Interviewer: Which surface of the target does the binder cover?

Designer: Mostly one helix of the UPF0102 protein D6C00_12400, from Gammaproteobacteria, along with the strand and loops beside it. The binder is an 82-residue miniprotein that lays two helices across this surface.

Interviewer: The target sequence is: MRSHCHSGTSPMQRTPNHTRARGQAVERHVLRYLQQRGLKPVSRNYHCRAGEIDLIMLDGGTLAFIEVRYRRSTRFGHGFDTIDRRKRRHIIRSAMHFLLTHPRLAERPLRFDVVGVHGELAAGLQVNWMRDAFSADDG

The starting binder is: MRRRPTEAEKERGLRIIFRAIARFFRRRRRLREEGSPEARREIERLDRMRERMLEALEDYFAGNDEGFAEFFERADRELLAA

Predicted starting complex, target first:
Amino acid sequence: MRSHCHSGTSPMQRTPNHTRARGQAVERHVLRYLQQRGLKPVSRNYHCRAGEIDLIMLDGGTLAFIEVRYRRSTRFGHGFDTIDRRKRRHIIRSAMHFLLTHPRLAERPLRFDVVGVHGELAAGLQVNWMRDAFSADDG
Amino acid sequence: MRRRPTEAEKERGLRIIFRAIARFFRRRRRLREEGSPEARREIERLDRMRERMLEALEDYFAGNDEGFAEFFERADRELLAA
């Protein structure tokens, strides 16, 4: 049986529709935002069979698995500060696969972050970076 | 008569899994630094264990999660005892 989830930068210029292009542009904005704050990229859009991780970055010695959430409007309130439990499990399990396939990173301290993004690309995006937004051992 | 685990119990099981993975790579690194013939044989055993970890995780992704948690819990105990 072949196991594969691959990391790395995929070619950016696939032929996306407008929704996909907007999502990729928001992700690039978050990547730059975090790099300006000292984080170093490890992987973008890590995919495996049951899930994906938007960004994987190093924050000093810590390996951060980062979920990017984009909302155009905040009218529905801020009750969505937490990620759905099913989504969290998919992220966590994808991180396990990443660690098992990346020995040089597997002993590092781990963190799961969420980056909330609001607004419109043309008008400026507002970024809310929630460090350590959830844990693998959250009950 | 088995009960299905609560969400809290499942999340605690996930902590054990991450701990097993970290302990696995720490032990493997220390054995590599040691370099003895016994250490090399143990590394070969650990590499077979890693392959089984990946297989269990891939089976889980495919919806076949029988034994997934039990495998990692056993691995965690074996790696702690070493």

What kind of evidence are we discussing?

Designer: Every structure and every change in binding is a computed prediction, unconfirmed by measurement. Each step mutates the parent sequence, meaning the best binder so far, and is compared with it.

Interviewer: Rate F18Q, Y60F and F61Q together as positive, negative or null for affinity.

Designer: Negative, by prediction. On the binder's first helix, Phe18 lies against the target's Ile92, Ala95, Met96, Leu99, Leu110 and Ala136, whereas glutamine keeps only Met96. On its second helix, positions 60 and 61 both let go of target Arg93. Uncovering a hydrophobic patch probably matters, but the mutations' effects can't be separated.

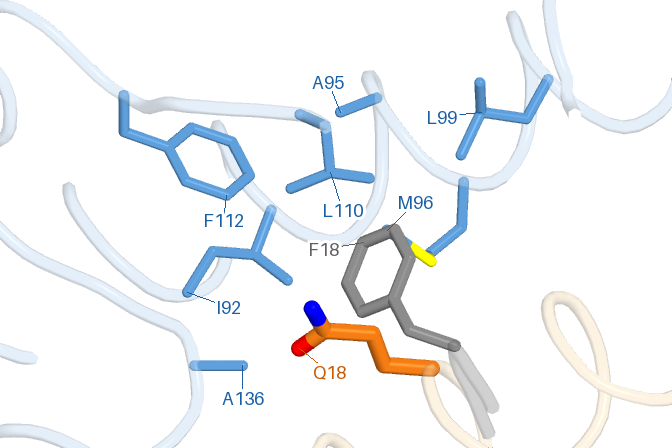
F18Q, with the old side chain gray, the new one orange, and target residues including Ile92, Met96 and Leu110 blue. Each close-up shows one of several predicted models, with close polar atoms joined by dashes; the text counts only contacts that most of the models share.

Interviewer: What is the net effect on binding of L54F?

Designer: No net effect is predicted. Leu54, on the binder's second helix, touches target Leu100, and phenylalanine also reaches His97 and Thr101. The extra contact brings no evident benefit, so leucine stays.

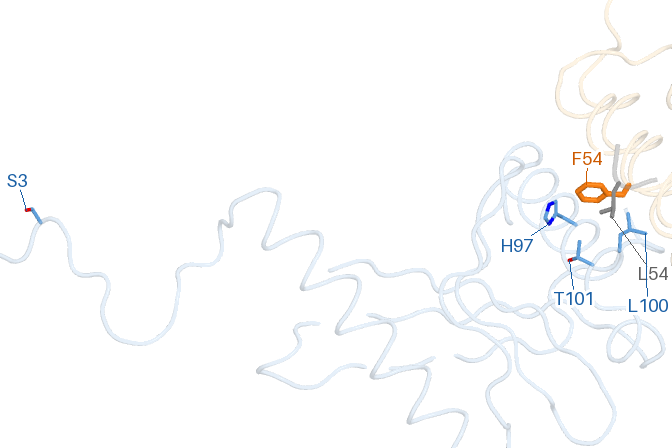
L54F beside target His97, Leu100 and Thr101.

Interviewer: Would L14P, R26P and L54S help or hurt the interaction?

Designer: Hurt badly, the prediction says. The original side chains meet target Ile92, Glu107 and Leu100 respectively, and the variant can't be placed reliably. Proline lacks the backbone hydrogen a helix needs, so damage to the first helix is plausible.

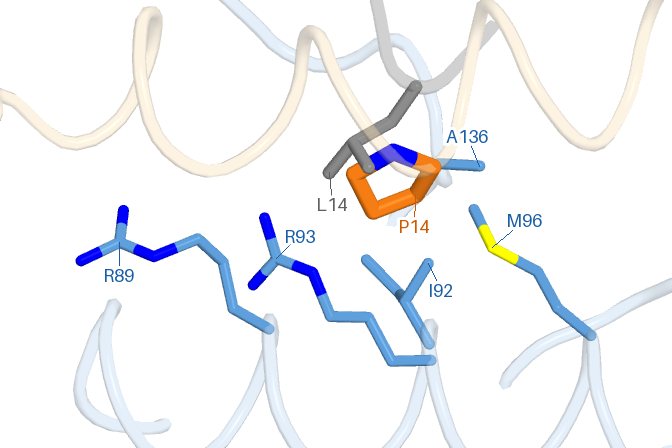
L14P, laid onto the parent's pose, near target Arg89, Ile92 and Met96.

Interviewer: How would you rate L54W for affinity?

Designer: Strongly negative, as modelled. Leucine's contact with target Leu100 gives way to an uncertain binding arrangement. Since phenylalanine is tolerated here, I infer that tryptophan's larger double ring exceeds the available room.

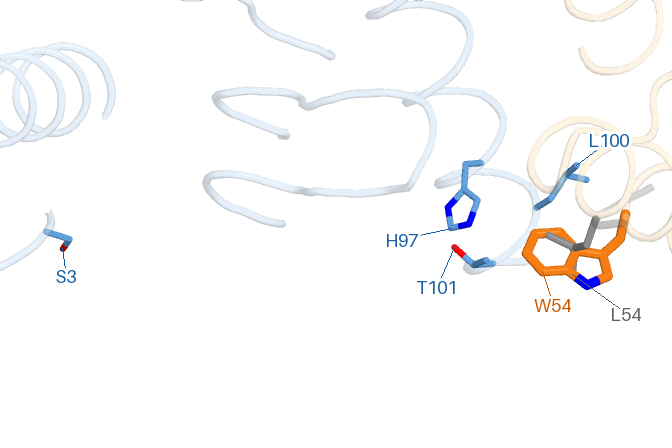
L54W with target His97, Leu100 and Thr101.

Interviewer: What is the net effect of T6S, A8R and Y60F?

Designer: Essentially none is expected, so the parent sequence stands. Binder positions 6, in a loop, and 8, in the first helix, have no lasting target contact before or after. Removing the hydroxyl of binder Tyr60 costs a hydrogen bond to target Arg93, but binder Asp65 gains a salt bridge to that arginine, which may compensate.

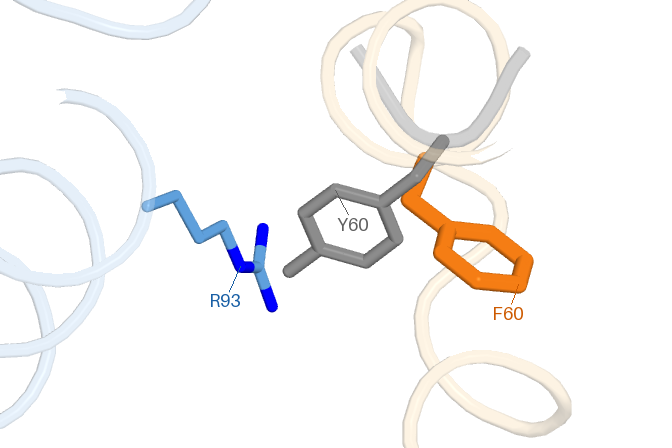
Y60F next to target Arg93.

Interviewer: Would R15Y, I21S and R26F help or hurt?

Designer: Hurt, by a large predicted margin. In the parent sequence, Ile21 rests on target Met96 and Leu100, while the two arginines meet target Asp137 and Glu107. The variant has no dependable placement to inspect. A small polar serine would cover that hydrophobic surface poorly, though either arginine could matter too.

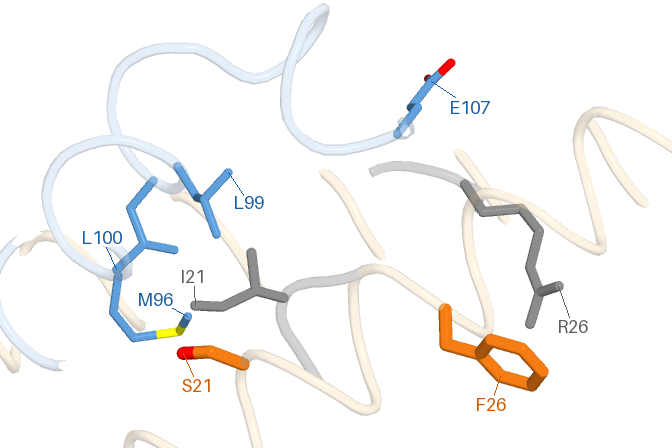
I21S and R26F with target Met96, Leu99, Leu100 and Glu107.

Interviewer: Is E58H positive, negative or null?

Designer: Null, according to the prediction. Glu58, on the binder's second helix, only grazes Arg49 in a target loop, and histidine settles against it. Closer packing may simply offset the lost negative charge. The mutation isn't kept.

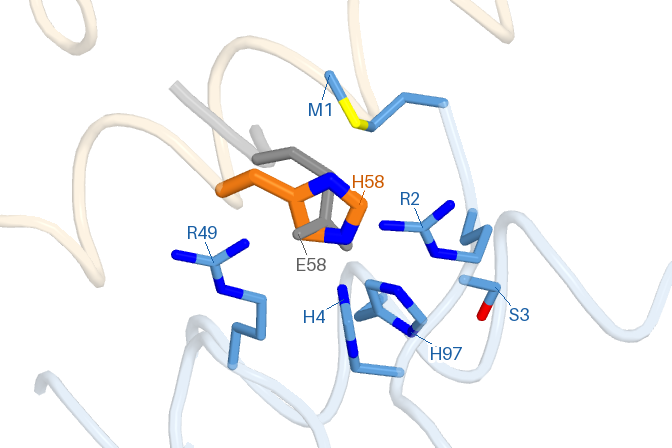
E58H among target residues including Arg49 and His97.

Interviewer: What happens to binding with R15K, R50I and L54M?

Designer: A net loss is predicted. Binder position 15 leaves target Asp137, and position 50 loses its hydrogen bond to the backbone of target Leu100, which an isoleucine side chain can't make. Methionine still touches Leu100, but the binder shifts, and its Phe18 parts from target Ala95 and Leu99. The arginines may help hold the helices in place.

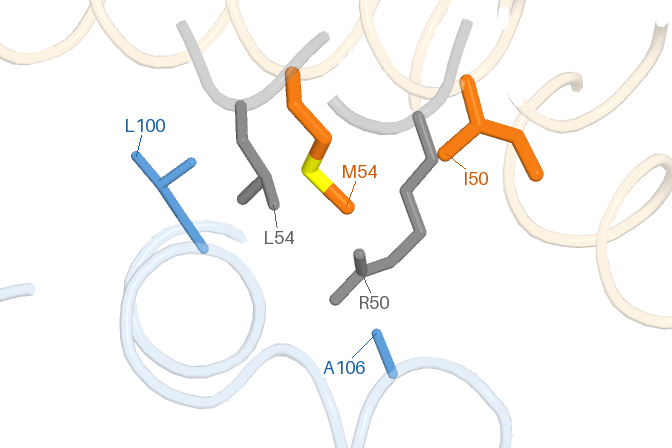
L54M and R50I near target Leu100 and Ala106, with the old binder laid onto the new pose.

Interviewer: Do E11Y, L54D and D59W help or hurt?

Designer: They are expected to hurt greatly. Binder Glu11 hardly reaches the target, while tyrosine spreads over its Arg85, Arg88, Arg89 and their neighbours. But binder Asp54 only skims target Leu100, binder Met53 loses that leucine too, and position 59 remains out of contact. I suspect a charge beside Leu100 costs more than the tyrosine could repay.

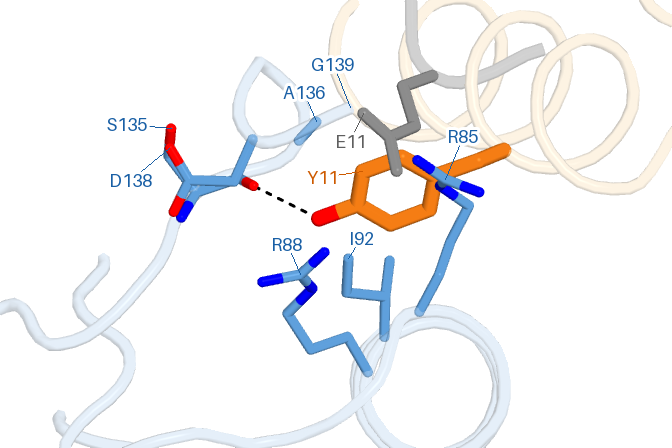
E11Y with target residues including Arg85, Arg88, Ile92 and Ala136.

Interviewer: Rate F18Y for affinity.

Designer: Positive, by prediction, and this variant becomes the parent sequence. The ring keeps target Met96 and Ala136 and adds Asp137, but leaves Ile92, Ala95, Leu99 and Leu110. The binder shifts, bringing its Leu14 onto target Arg89 and its Phe25 onto target Glu107, while its Arg29 loses a salt bridge there. The hydroxyl may suit the patch's polar edge, though these contacts don't clearly explain the gain.

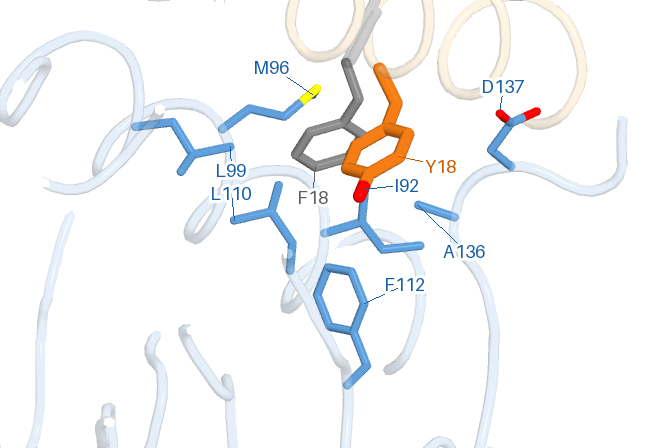
F18Y amid target residues including Met96, Leu110, Ala136 and Asp137.

Interviewer: What is the net effect of adding A22Q?

Designer: No real change in computed binding, so it is set aside. Ala22, on the binder's first helix, makes no persistent contact, and glutamine merely brushes target Leu99 and Leu110, apparently too lightly to matter.

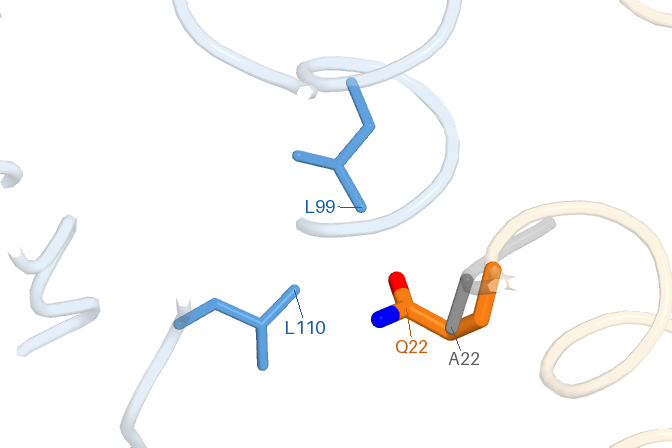
A22Q near target Leu99 and Leu110.

Interviewer: Would E7K, E11T and R15D help or hurt?

Designer: Hurt severely, as modelled. Binder Glu7 and Glu11 both form salt bridges with target Arg89, and their replacements form none. Binder Asp15 also puts a negative charge near target Asp137, which the arginine lightly touched. Lost attraction plus new repulsion is a likely explanation, with each share unknown.

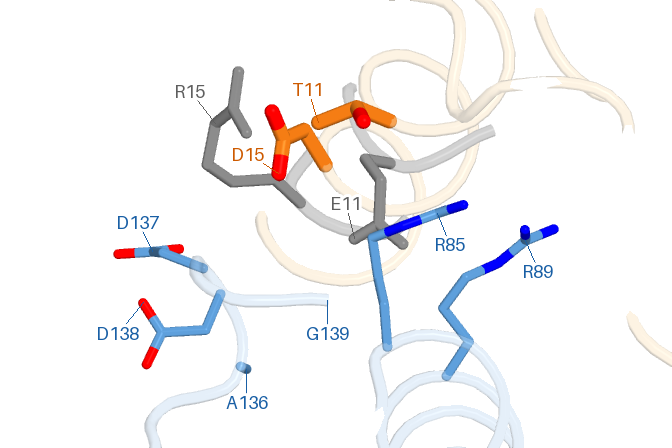
E11T and R15D with target residues including Arg85, Arg89 and Asp137.

Interviewer: How do L14E, Y18F and A22Q rate together?

Designer: Positive for predicted affinity, and all three enter the parent sequence. Binder Leu14 lay against target Arg89, Ile92, Arg93 and Met96. Glutamate forms salt bridges with both arginines and still touches Met96. The restored binder Phe18 sits among target Ile92, Met96, Leu99, Leu110, Phe112 and Ala136, while binder Gln22 scarcely meets Leu110. Charge pairing and hydrophobic packing plausibly work together, but this step isolates neither.

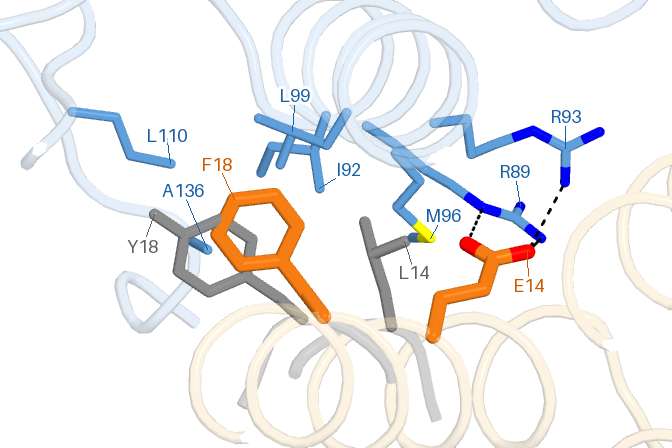
Y18F and L14E with target residues including Arg89, Arg93, Met96 and Leu110.

Interviewer: What is the net effect of E14K?

Designer: A large net loss in predicted binding. Both salt bridges at that position vanish, and lysine brings a positive charge close to target Arg89. The binder shifts, and its Glu7 and Glu11 lose their bridges to target Arg89 and Arg85. New contacts, including a hydrogen bond to the backbone of target Gly139, don't make up for it. Repulsion from this basic patch is the natural inference.

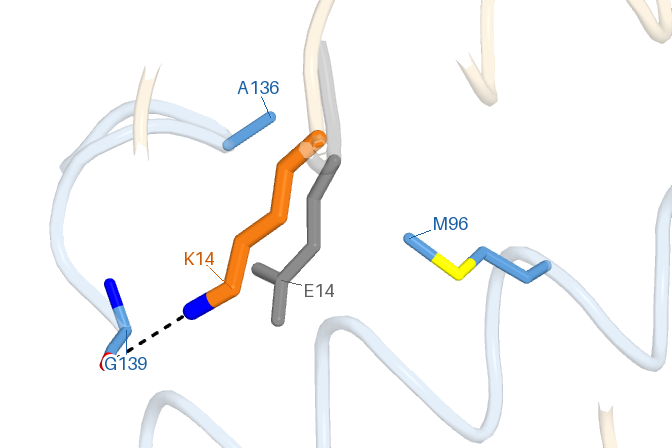
E14K near target Met96, Ala136 and Gly139, with the old binder laid onto the new pose.

Interviewer: Would E7D, A8E and F24L help or hurt?

Designer: Neither, really, in the prediction, so they aren't kept. The shorter binder Asp7 drops the salt bridge to target Arg89, but binder Glu11 picks one up, perhaps covering the loss. Binder positions 8 and 24 stay clear of the target.

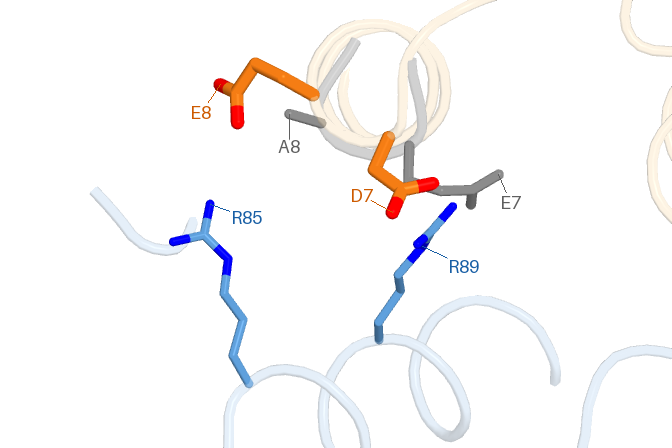
E7D and A8E with target Arg85 and Arg89.

Interviewer: Rate R15V as positive, negative or null.

Designer: Null, as computed, leaving the parent sequence unchanged. Arginine and valine both rest against target Ala136, which suggests that binder position 15 needs no positive charge in this setting.

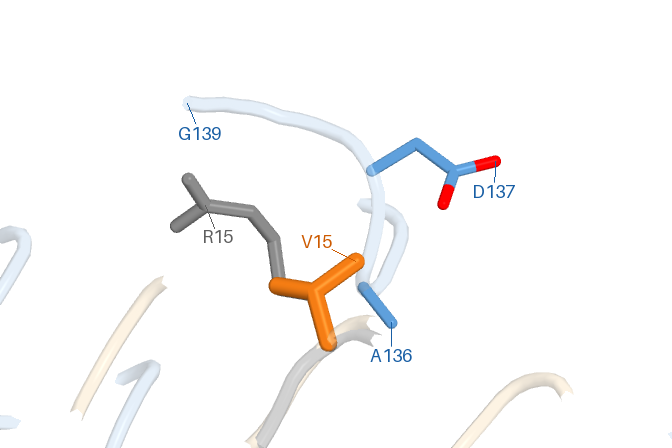
R15V beside target Ala136, Asp137 and Gly139.

Interviewer: Which design ranks best overall?

Designer: The one from the L14E, Y18F and A22Q step: MRRRPTEAEKERGERIIFRAIQRFFRRRRRLREEGSPEARREIERLDRMRERMLEALEDYFAGNDEGFAEFFERADRELLAA

Its predicted binding is far better than the start's, and its interface is modelled with confidence. With Phe18 restored, it differs from the start only by L14E and A22Q. Glu14 is the likelier contributor, since A22Q alone changes little, although that comparison has tyrosine at position 18.

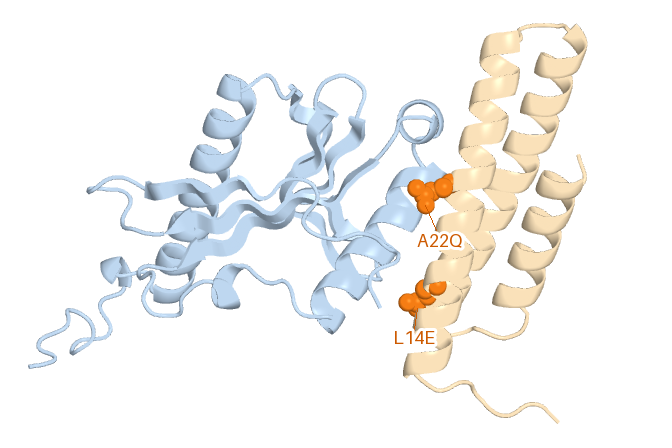
The whole final complex, with the target pale blue, the binder pale orange, and the side chains changed by L14E and A22Q as orange spheres.

Interviewer: So what does this target want from a binder?

Designer: The predictions favor a hydrophobic centre flanked by matching charges. In the centre, binder Phe18, Ile21, Phe25, Met53, Leu54 and Leu57 cover the surface around target Met96, Leu99 and Leu100. Binder position 18 suits an aromatic ring, with tyrosine ahead alongside Leu14 and phenylalanine present in the best design. Position 54 accepts leucine or phenylalanine.

At one end, binder glutamates 7, 11 and 14 pair with the target's Arg85, Arg89 and Arg93 cluster, though the bridge from position 7 looks dispensable. At the other, binder Arg28 and Arg32 pair with target Glu107. Around the rim, binder Arg19 meets target Asp137, binder Arg50 hydrogen-bonds to the backbone of target Leu100, and binder Phe61 lies against target Arg49, Ala50 and Arg93.

The clearest things to avoid in the binder are lysine at 14 and tryptophan at 54. With less certainty, because they come in combinations, the predictions also disfavor prolines in the first helix, small polar residues at 21 or 54, glutamine at 18, and an acid facing target Asp137.